Student: The target is a HEAT repeat domain-containing protein from Eubacteriales.

Target sequence: MSDVMLKAEKLVEKKKWEKLKNKFLYGSDETRLALAAACGASDTDEACNILISLLHDENAQVQLTAVKSLGKIGDDHATAQLQWLLSQTSEDKKELIAAIHDAIKHVKNKQ

Starting minibinder: MDEVIRKLFKDEKLREAYELFIKRGAKGFYNEILKYDIDYKKEIEKASKHIKELEEEKKNAKDEEKRLAIELAISSLKIIKDLYKDAMKAKQ

A model of the two together, with the target as the first chain:
């Protein structure tokens, strides 16, 4: 587990949302990827909002990771965002499409 | 869906903010709005007012597509407010 990933996980566990935004959300692809993964372990509104903002990330791996994490902790807002993303996703992006479907299923089953 | 969502935004600048966020995510939006002399407090206030209007509209929405569009707009605007707040702090 990378040093960046360990730091993100600790900050999420401690709910240091302002620090996570300042150091991770507006940072490199690596920090945004770690943030997307770490937020999946926190069933909080703050983590969900961060994941929604990463759902629209320009980096494909960040986007995919945000989809998977949002499936774990998302709510009705997440469902709407995931359904919109599915409608905008090219048919050739099969891994992303599958992840979105799985995430929507998990969110709906949670509700 | 896109047409329904666009009709939810009567303020052109707020609609452009929504479209930018959806296209580029948090980092892209944040970096873009830092480039300009934007009245962040005014945009935060407009977003807050629009969220309240959308919450009321959601109560009466019976069409599933309309309801999803409203939820998409609300969740996006809540994040856009936070992004404007972060940009405002960064320029202090």
């Amino acid at each position: 587990m990378s040093d960046v990933m360990l730091k993100a996980e600790k900050l999420v566990e401690k709910k240091k949302w302002e620090k996570l935004k300042n150091k991770f959300l507006y940072g490199s692809d690596e920090t945004r990827l770690a943030l997307a993964a770490a937020c999946g372990a926190s069933d909080t509104d703050e983590a969900c909002n961060i994941l929604i903002s990463l759902l629209h990330d320009e980096n494909a791996q960040v986007q995919l990771t945000a989809v998977k994490s949002l499936g774990k902790i998302g709510d009705d807002h997440a469902t709407a965002q995931l359904q919109w993303l599915l409608s905008q996703t090219s048919e050739d992006k099969k891994e992303l499409i599958a992840a979105i479907h799985d995430a929507i299923k998990h969110v709906k089953n949670k509700q | 869906m896109d047409e329904v969502i666009r009709k939810l935004f009567k303020d052109e600048k707020l609609r452009e903010a929504y479209e930018l966020f959806i296209k580029r995510g948090a980092k892209g939006f944040y970096n873009e709005i830092l480039k300009y002399d934007i009245d962040y407090k005014k945009e935060i206030e407009k977003a807050s007012k629009h969220i309240k209007e959308l919450e009321e509209e959601k109560k009466n929405a019976k069409d599933e597509e309309k309801r999803l569009a409203i939820e998409l707009a609300i969740s996006s605007l809540k994040i856009i407010k936070d992004l404007y707040k972060d940009a405002m702090k960064a320029k202090q």

Tutor: Every structure and outcome here is predicted, not measured.

Student: Is M1K+D86W expected to bind less well than the starting design, our baseline?

Tutor: Yes, weaker binding is predicted. Binder Asp86 makes a salt bridge with target Lys21 and a hydrogen bond to target Tyr26. Tryptophan covers that patch but makes neither bond, and binder Lys89 loses its bridge to target Glu18. Position 1 grazes target Trp84 either way, so the polar losses are the likelier cause.

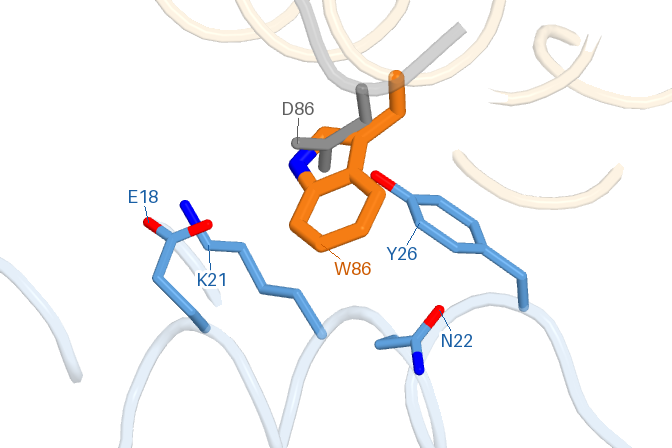
D86W, old side chain gray and new orange, with target Glu18, Lys21, Asn22 and Tyr26 in blue. Dashes in these pictures mark polar contacts in a single prediction; the text counts only contacts that most of the models share.

Student: Is K89R likely to strengthen binding?

Tutor: No, it is predicted to be neutral. Arginine keeps the positive charge and the salt bridge to target Glu18, though it also lies near the target's positive Lys21.

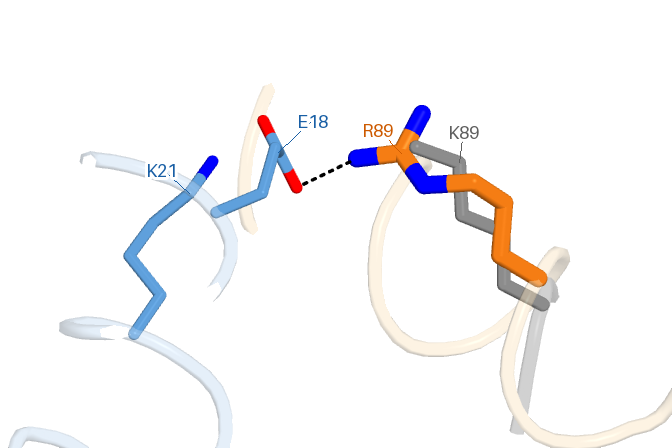
K89R with target Glu18 and Lys21.

Student: Rate S75L+I79L as positive, negative or null for predicted affinity.

Tutor: Negative, the prediction says. Leu75 reaches target Ile52 but cannot replace serine's hydrogen bond to target Gln81, and binder Ser76 loses its bond there too. Position 79 also lets go of target Ser53. Gln81 may need polar partners, although either edit could be responsible.

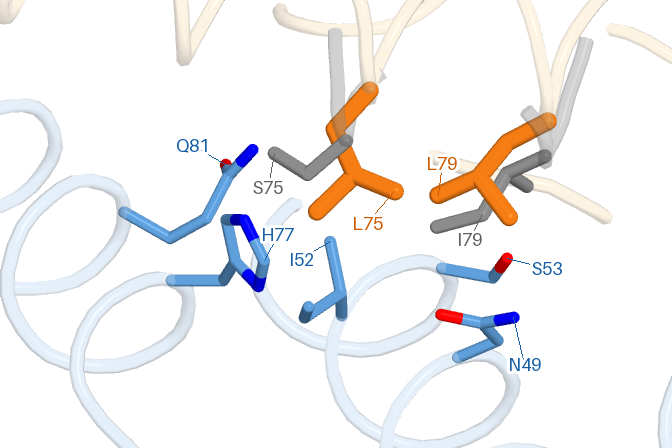
S75L+I79L with target Asn49, Ile52, Ser53, His77 and Gln81.

Student: Is F21H+D86S worth synthesizing if I want tighter predicted binding?

Tutor: No, it is expected to bind worse. Binder Phe21 rests against target Ser53 and His56; the more polar histidine stays against His56 and hydrogen-bonds to Ser53. Ser86 keeps the bond to target Tyr26 but forfeits the salt bridge to target Lys21. Losing either nonpolar surface or charge could explain it.

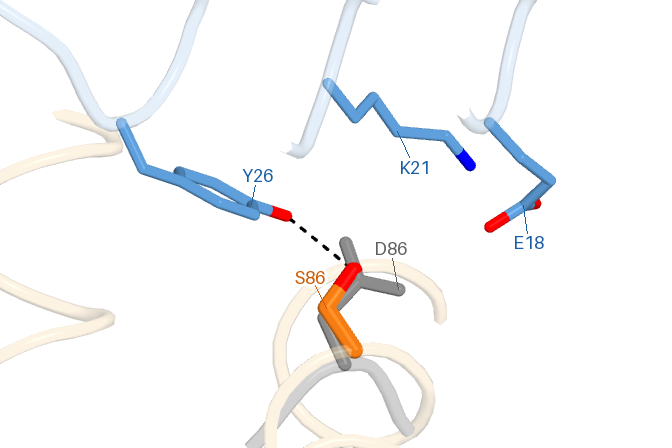
D86S with target Glu18, Lys21 and Tyr26.

Student: Say whether D82P hurts or helps binding.

Tutor: Neither, as modelled. Both residues only brush target Lys21. Proline often disrupts helices, but no penalty shows at this spot in the binder's fifth helix.

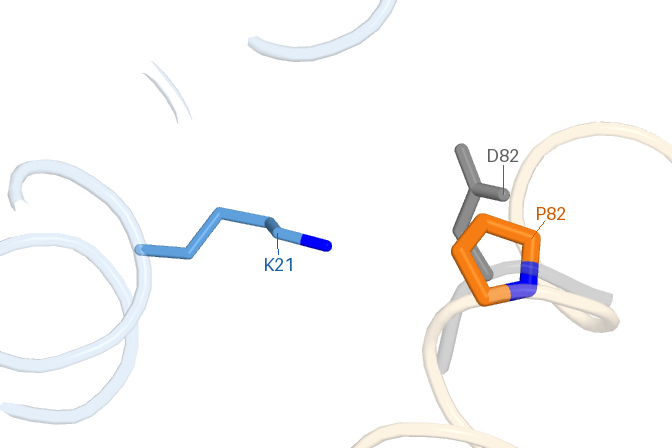
D82P with target Lys21.

Student: What verdict would you give Y30I?

Tutor: Neutral; predicted binding is flat. Isoleucine, in the binder's third helix, leans on target Tyr26 as tyrosine does, suggesting that this contact needs no ring.

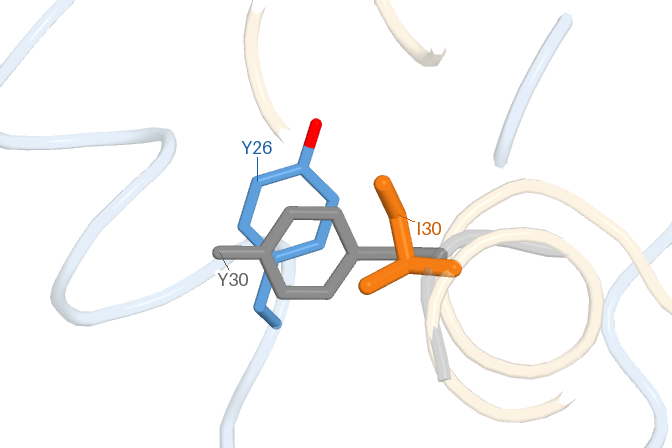
Y30I with target Tyr26.

Student: Is D2S+F21A predicted to bind less well than the baseline?

Tutor: Yes, weaker binding is expected. Binder Asp2 has only glancing contacts to lose. Alanine at 21, however, leaves target Ser53 and hardly reaches His56, so I suspect the missing ring. The starting design remains the baseline.

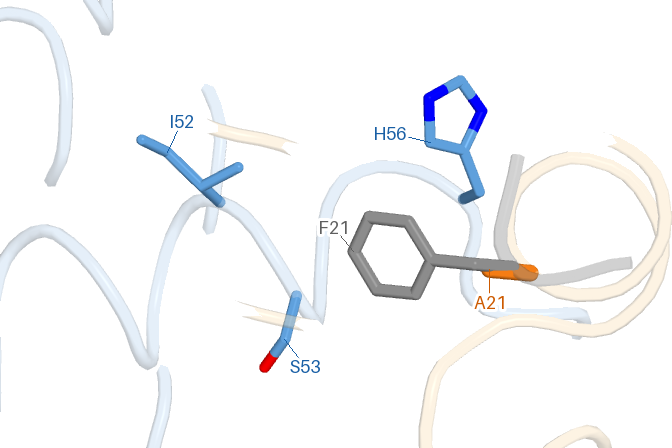
F21A with target Ile52, Ser53 and His56.

Student: Is K89Y likely to strengthen binding?

Tutor: No, it is predicted to change little. Tyrosine gives up the salt bridge to target Glu18 and finds no lasting contact, so that bridge seems dispensable.

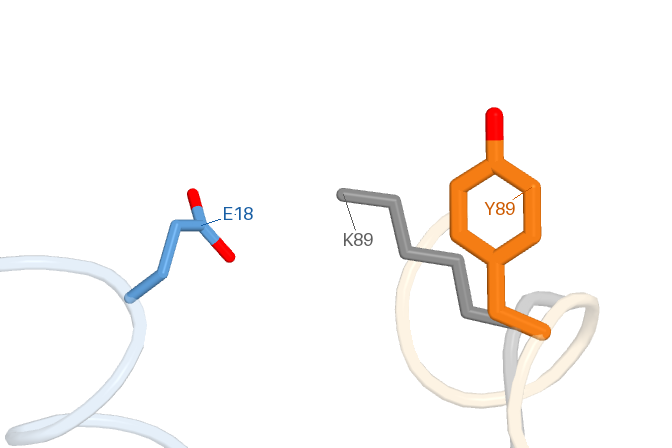
K89Y with target Glu18.

Student: Rate F21W as positive, negative or null for predicted affinity.

Tutor: Positive, by prediction. Tryptophan, in the binder's second helix, retains target Ser53 and His56, extends to Ile52 and hydrogen-bonds to the Ser53 backbone. Its larger ring and NH donor plausibly supply packing and polarity together. Nearby, binder Ile5 and Tyr18 engage target Trp84 as binder Ile22 leaves it. This candidate becomes the baseline.

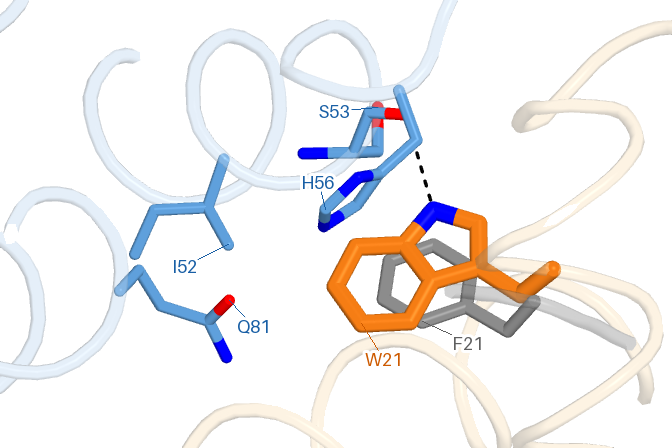
F21W with target Ile52, Ser53, His56 and Gln81.

Student: Is Y30F+I74H worth synthesizing, judging by predicted binding?

Tutor: Probably not; computed binding looks unchanged. Phe30 still meets target Tyr26 without the hydroxyl, and His74 takes over isoleucine's contact with target His77.

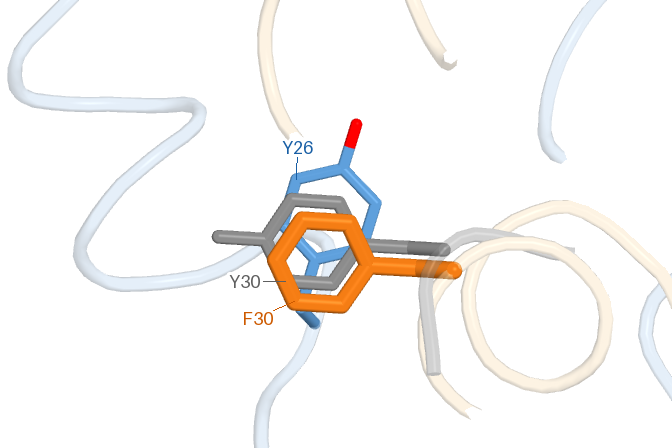
Y30F with target Tyr26.

Student: Say whether I74L+L83Y hurts or helps.

Tutor: It hurts predicted binding. Position 74 stays against target His77. Tyr83 keeps leucine's contact with target Tyr26 and adds a hydrogen bond to target Ser53, but the backbone bond between binder Gly25 and target His56 disappears. Perhaps the bulkier ring pushes that binder loop away.

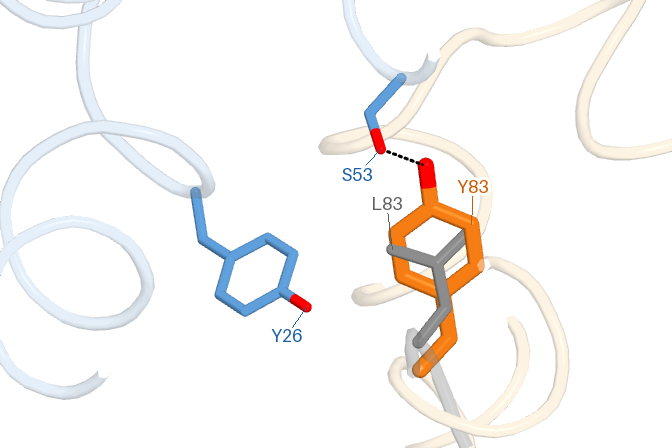
L83Y with target Tyr26 and Ser53.

Student: What verdict would you give L68H?

Tutor: Neutral; modelled binding is flat. Histidine largely loses leucine's packing against target Ala80 and Gln83, while binder Glu71 settles against target His77, possibly compensating.

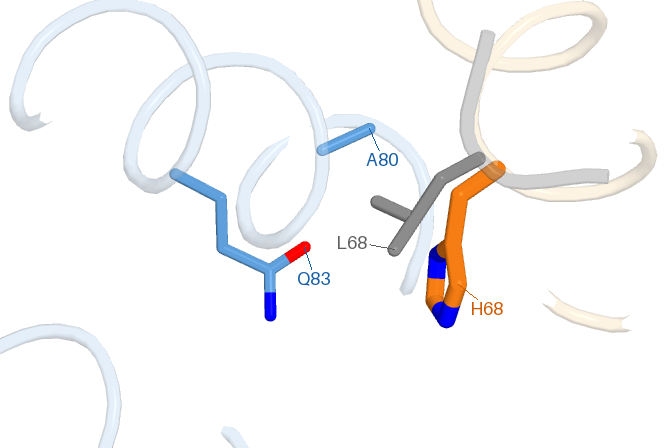
L68H with target Ala80 and Gln83.

Student: Is G25F+K78M expected to bind less well than the baseline?

Tutor: Yes, far weaker binding is predicted. This candidate cannot be placed reliably on the target, so its contacts are unknown. In the baseline, binder Lys78 only skims target His77, whereas Gly25 bonds backbone to backbone with target His56. I infer that this close approach leaves no room for a ring, though the edits are not separated.

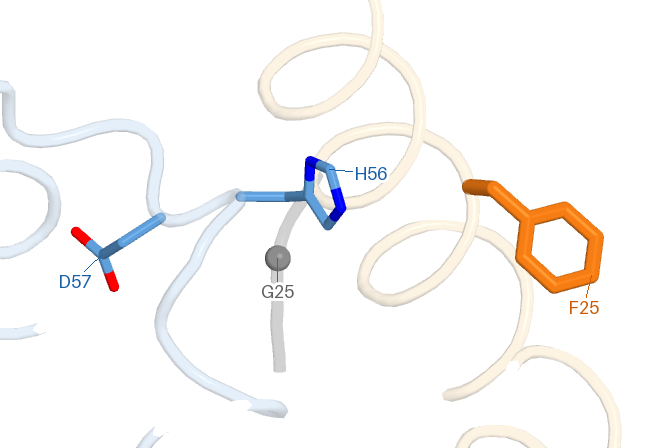
G25F laid onto the baseline's pose, with target His56 and Asp57.

Student: Is W21K+L83G likely to strengthen binding?

Tutor: No, it is expected to weaken it. Lysine at binder position 21 loses tryptophan's hold on target Ile52 and Ser53 and scarcely meets His56. Glycine removes most of Leu83's contact with target Tyr26. Both edits strip away packing, so both may contribute.

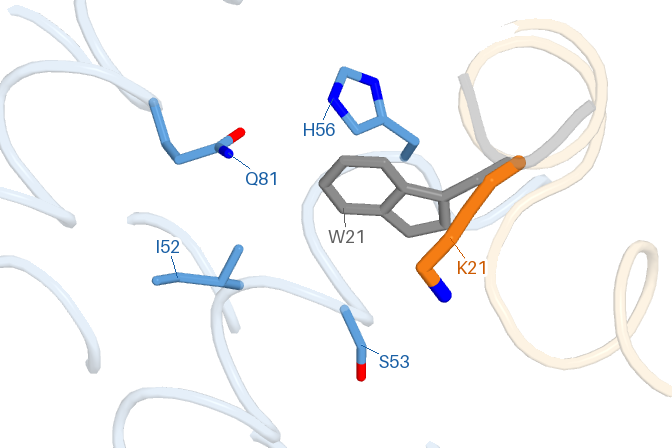
W21K with target Ile52, Ser53, His56 and Gln81.

Student: Rate W21Y+L72F as positive, negative or null for predicted affinity.

Tutor: Negative, as computed. Tyr21 keeps target His56 but loses Ile52 and Ser53, including the backbone bond. Phe72 adds target His56 to leucine's contacts with Ala80, Gln81 and Trp84, yet binder Tyr18 and Glu71 lose hydrogen bonds to the target. Too little reach at 21 or too much bulk at 72 would fit.

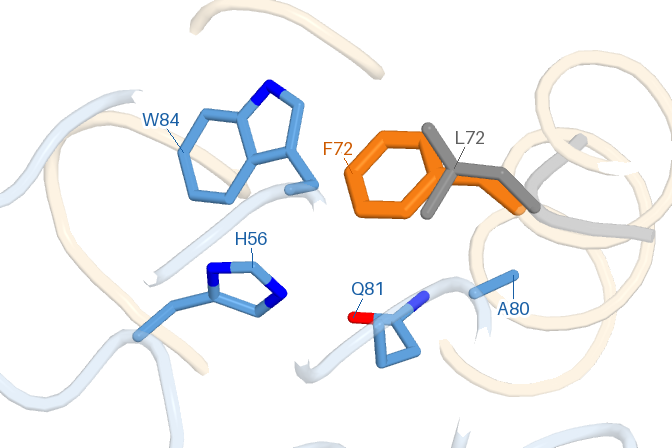
L72F with target His56, Ala80, Gln81 and Trp84.

Student: Is K78A+D82N worth synthesizing if my goal is tighter predicted binding?

Tutor: Probably not; predicted binding looks unchanged. Alanine drops only a faint contact with target His77, and neither residue at binder position 82 has a stable partner here.

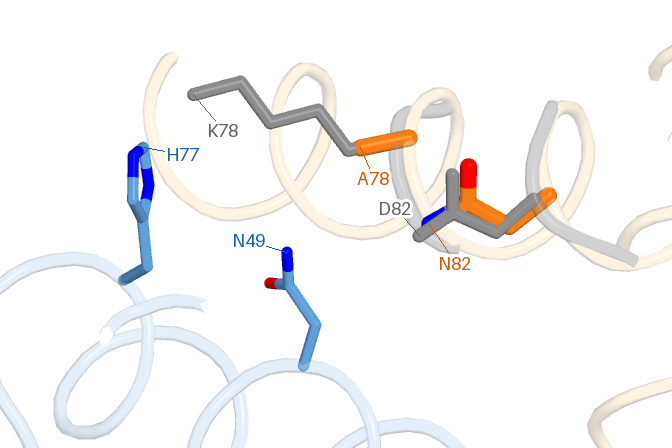
K78A+D82N with target Asn49 and His77.

Student: Say whether L72V+I79V hurts or helps.

Tutor: It helps, according to the prediction. Val72 keeps target Ala80, Gln81 and Trp84, and its backbone now hydrogen-bonds to Gln81. Val79 keeps target Ile52 and Ser53 but releases Asn49, which bonds to binder Asp82. Smaller side chains may let the fifth helix sit closer, though neither edit can be credited alone. Both join F21W in the baseline.

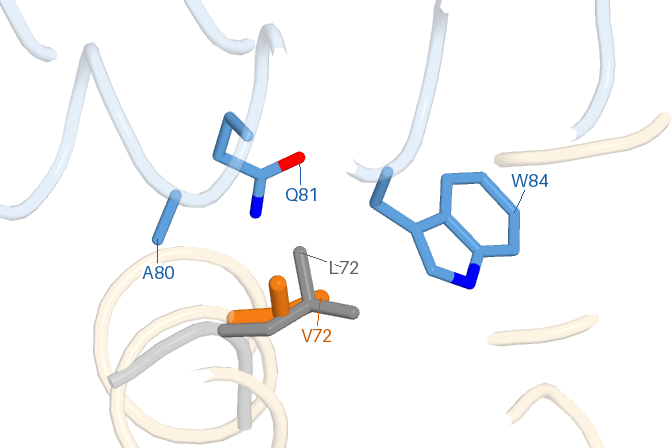
L72V with target Ala80, Gln81 and Trp84.

Student: What verdict would you give Y18D?

Tutor: Unfavourable; predicted binding falls sharply. Binder Tyr18 only grazes target Trp84 in this baseline, and aspartate finds no steady partner. Yet the binder shifts, losing packing from Met1, Val72 and Ser75 onto target Trp84, Gln81 and His77, respectively. Tyrosine's direct contact cannot explain so much; it may brace the binder's own helices.

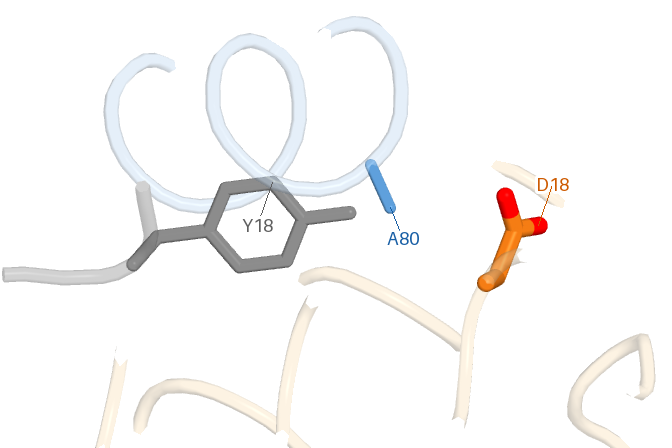
Y18D with target Ala80, the old binder laid onto the new pose.

Student: Is I22V+Y30R predicted to bind less well than the baseline?

Tutor: No, comparable binding is expected. Valine preserves isoleucine's contact with target His56, and arginine lies against target Tyr26 in tyrosine's place. Neither edit is kept.

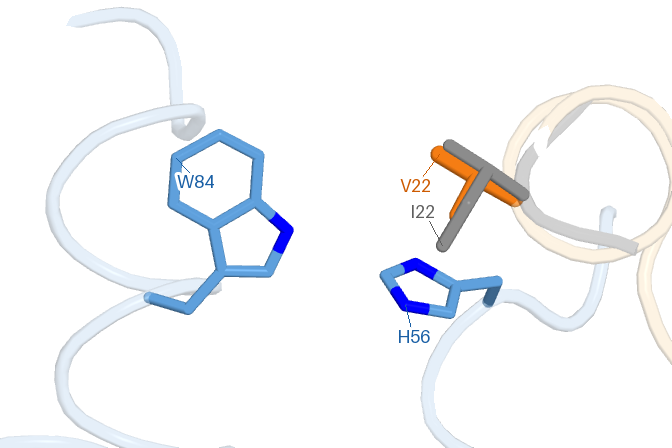
I22V with target His56 and Trp84.

Student: Which design comes out best overall?

Tutor: The one carrying F21W+L72V+I79V. It is predicted to bind better than the start, with a confidently modelled interface.

Its sequence: MDEVIRKLFKDEKLREAYELWIKRGAKGFYNEILKYDIDYKKEIEKASKHIKELEEEKKNAKDEEKRLAIEVAISSLKVIKDLYKDAMKAKQ

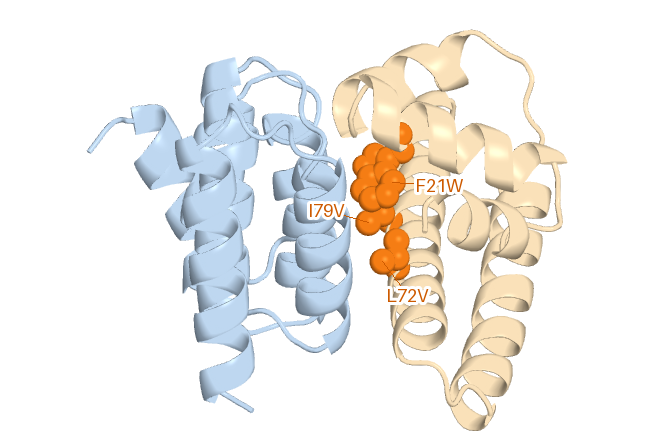
The final complex, target pale blue and binder pale orange, with the F21W+L72V+I79V side chains as orange spheres.

Student: What does this target want from a binder?

Tutor: The predictions favor tryptophan at binder position 21, spanning target Ile52, Ser53 and His56 and bonding to the backbone there. They favor compact valines at 72 and 79, taken as a pair, against the target helices bearing Gln81 and Ile52. They also favor keeping Tyr18, despite its slight contact.

Combined edits suggest, less certainly, keeping binder Gly25 beside target His56, Ser75 and Ser76 for target Gln81, Leu83 against target Tyr26, and Asp86 for target Lys21 and Tyr26. Binder positions 30, 68, 82 and 89 tolerate the substitutions tried, without predicted gain. Avoid aspartate at 18 and smaller side chains at 21, and be wary of added bulk at 25, 72, 75, 83 and 86, even when it brings new contacts.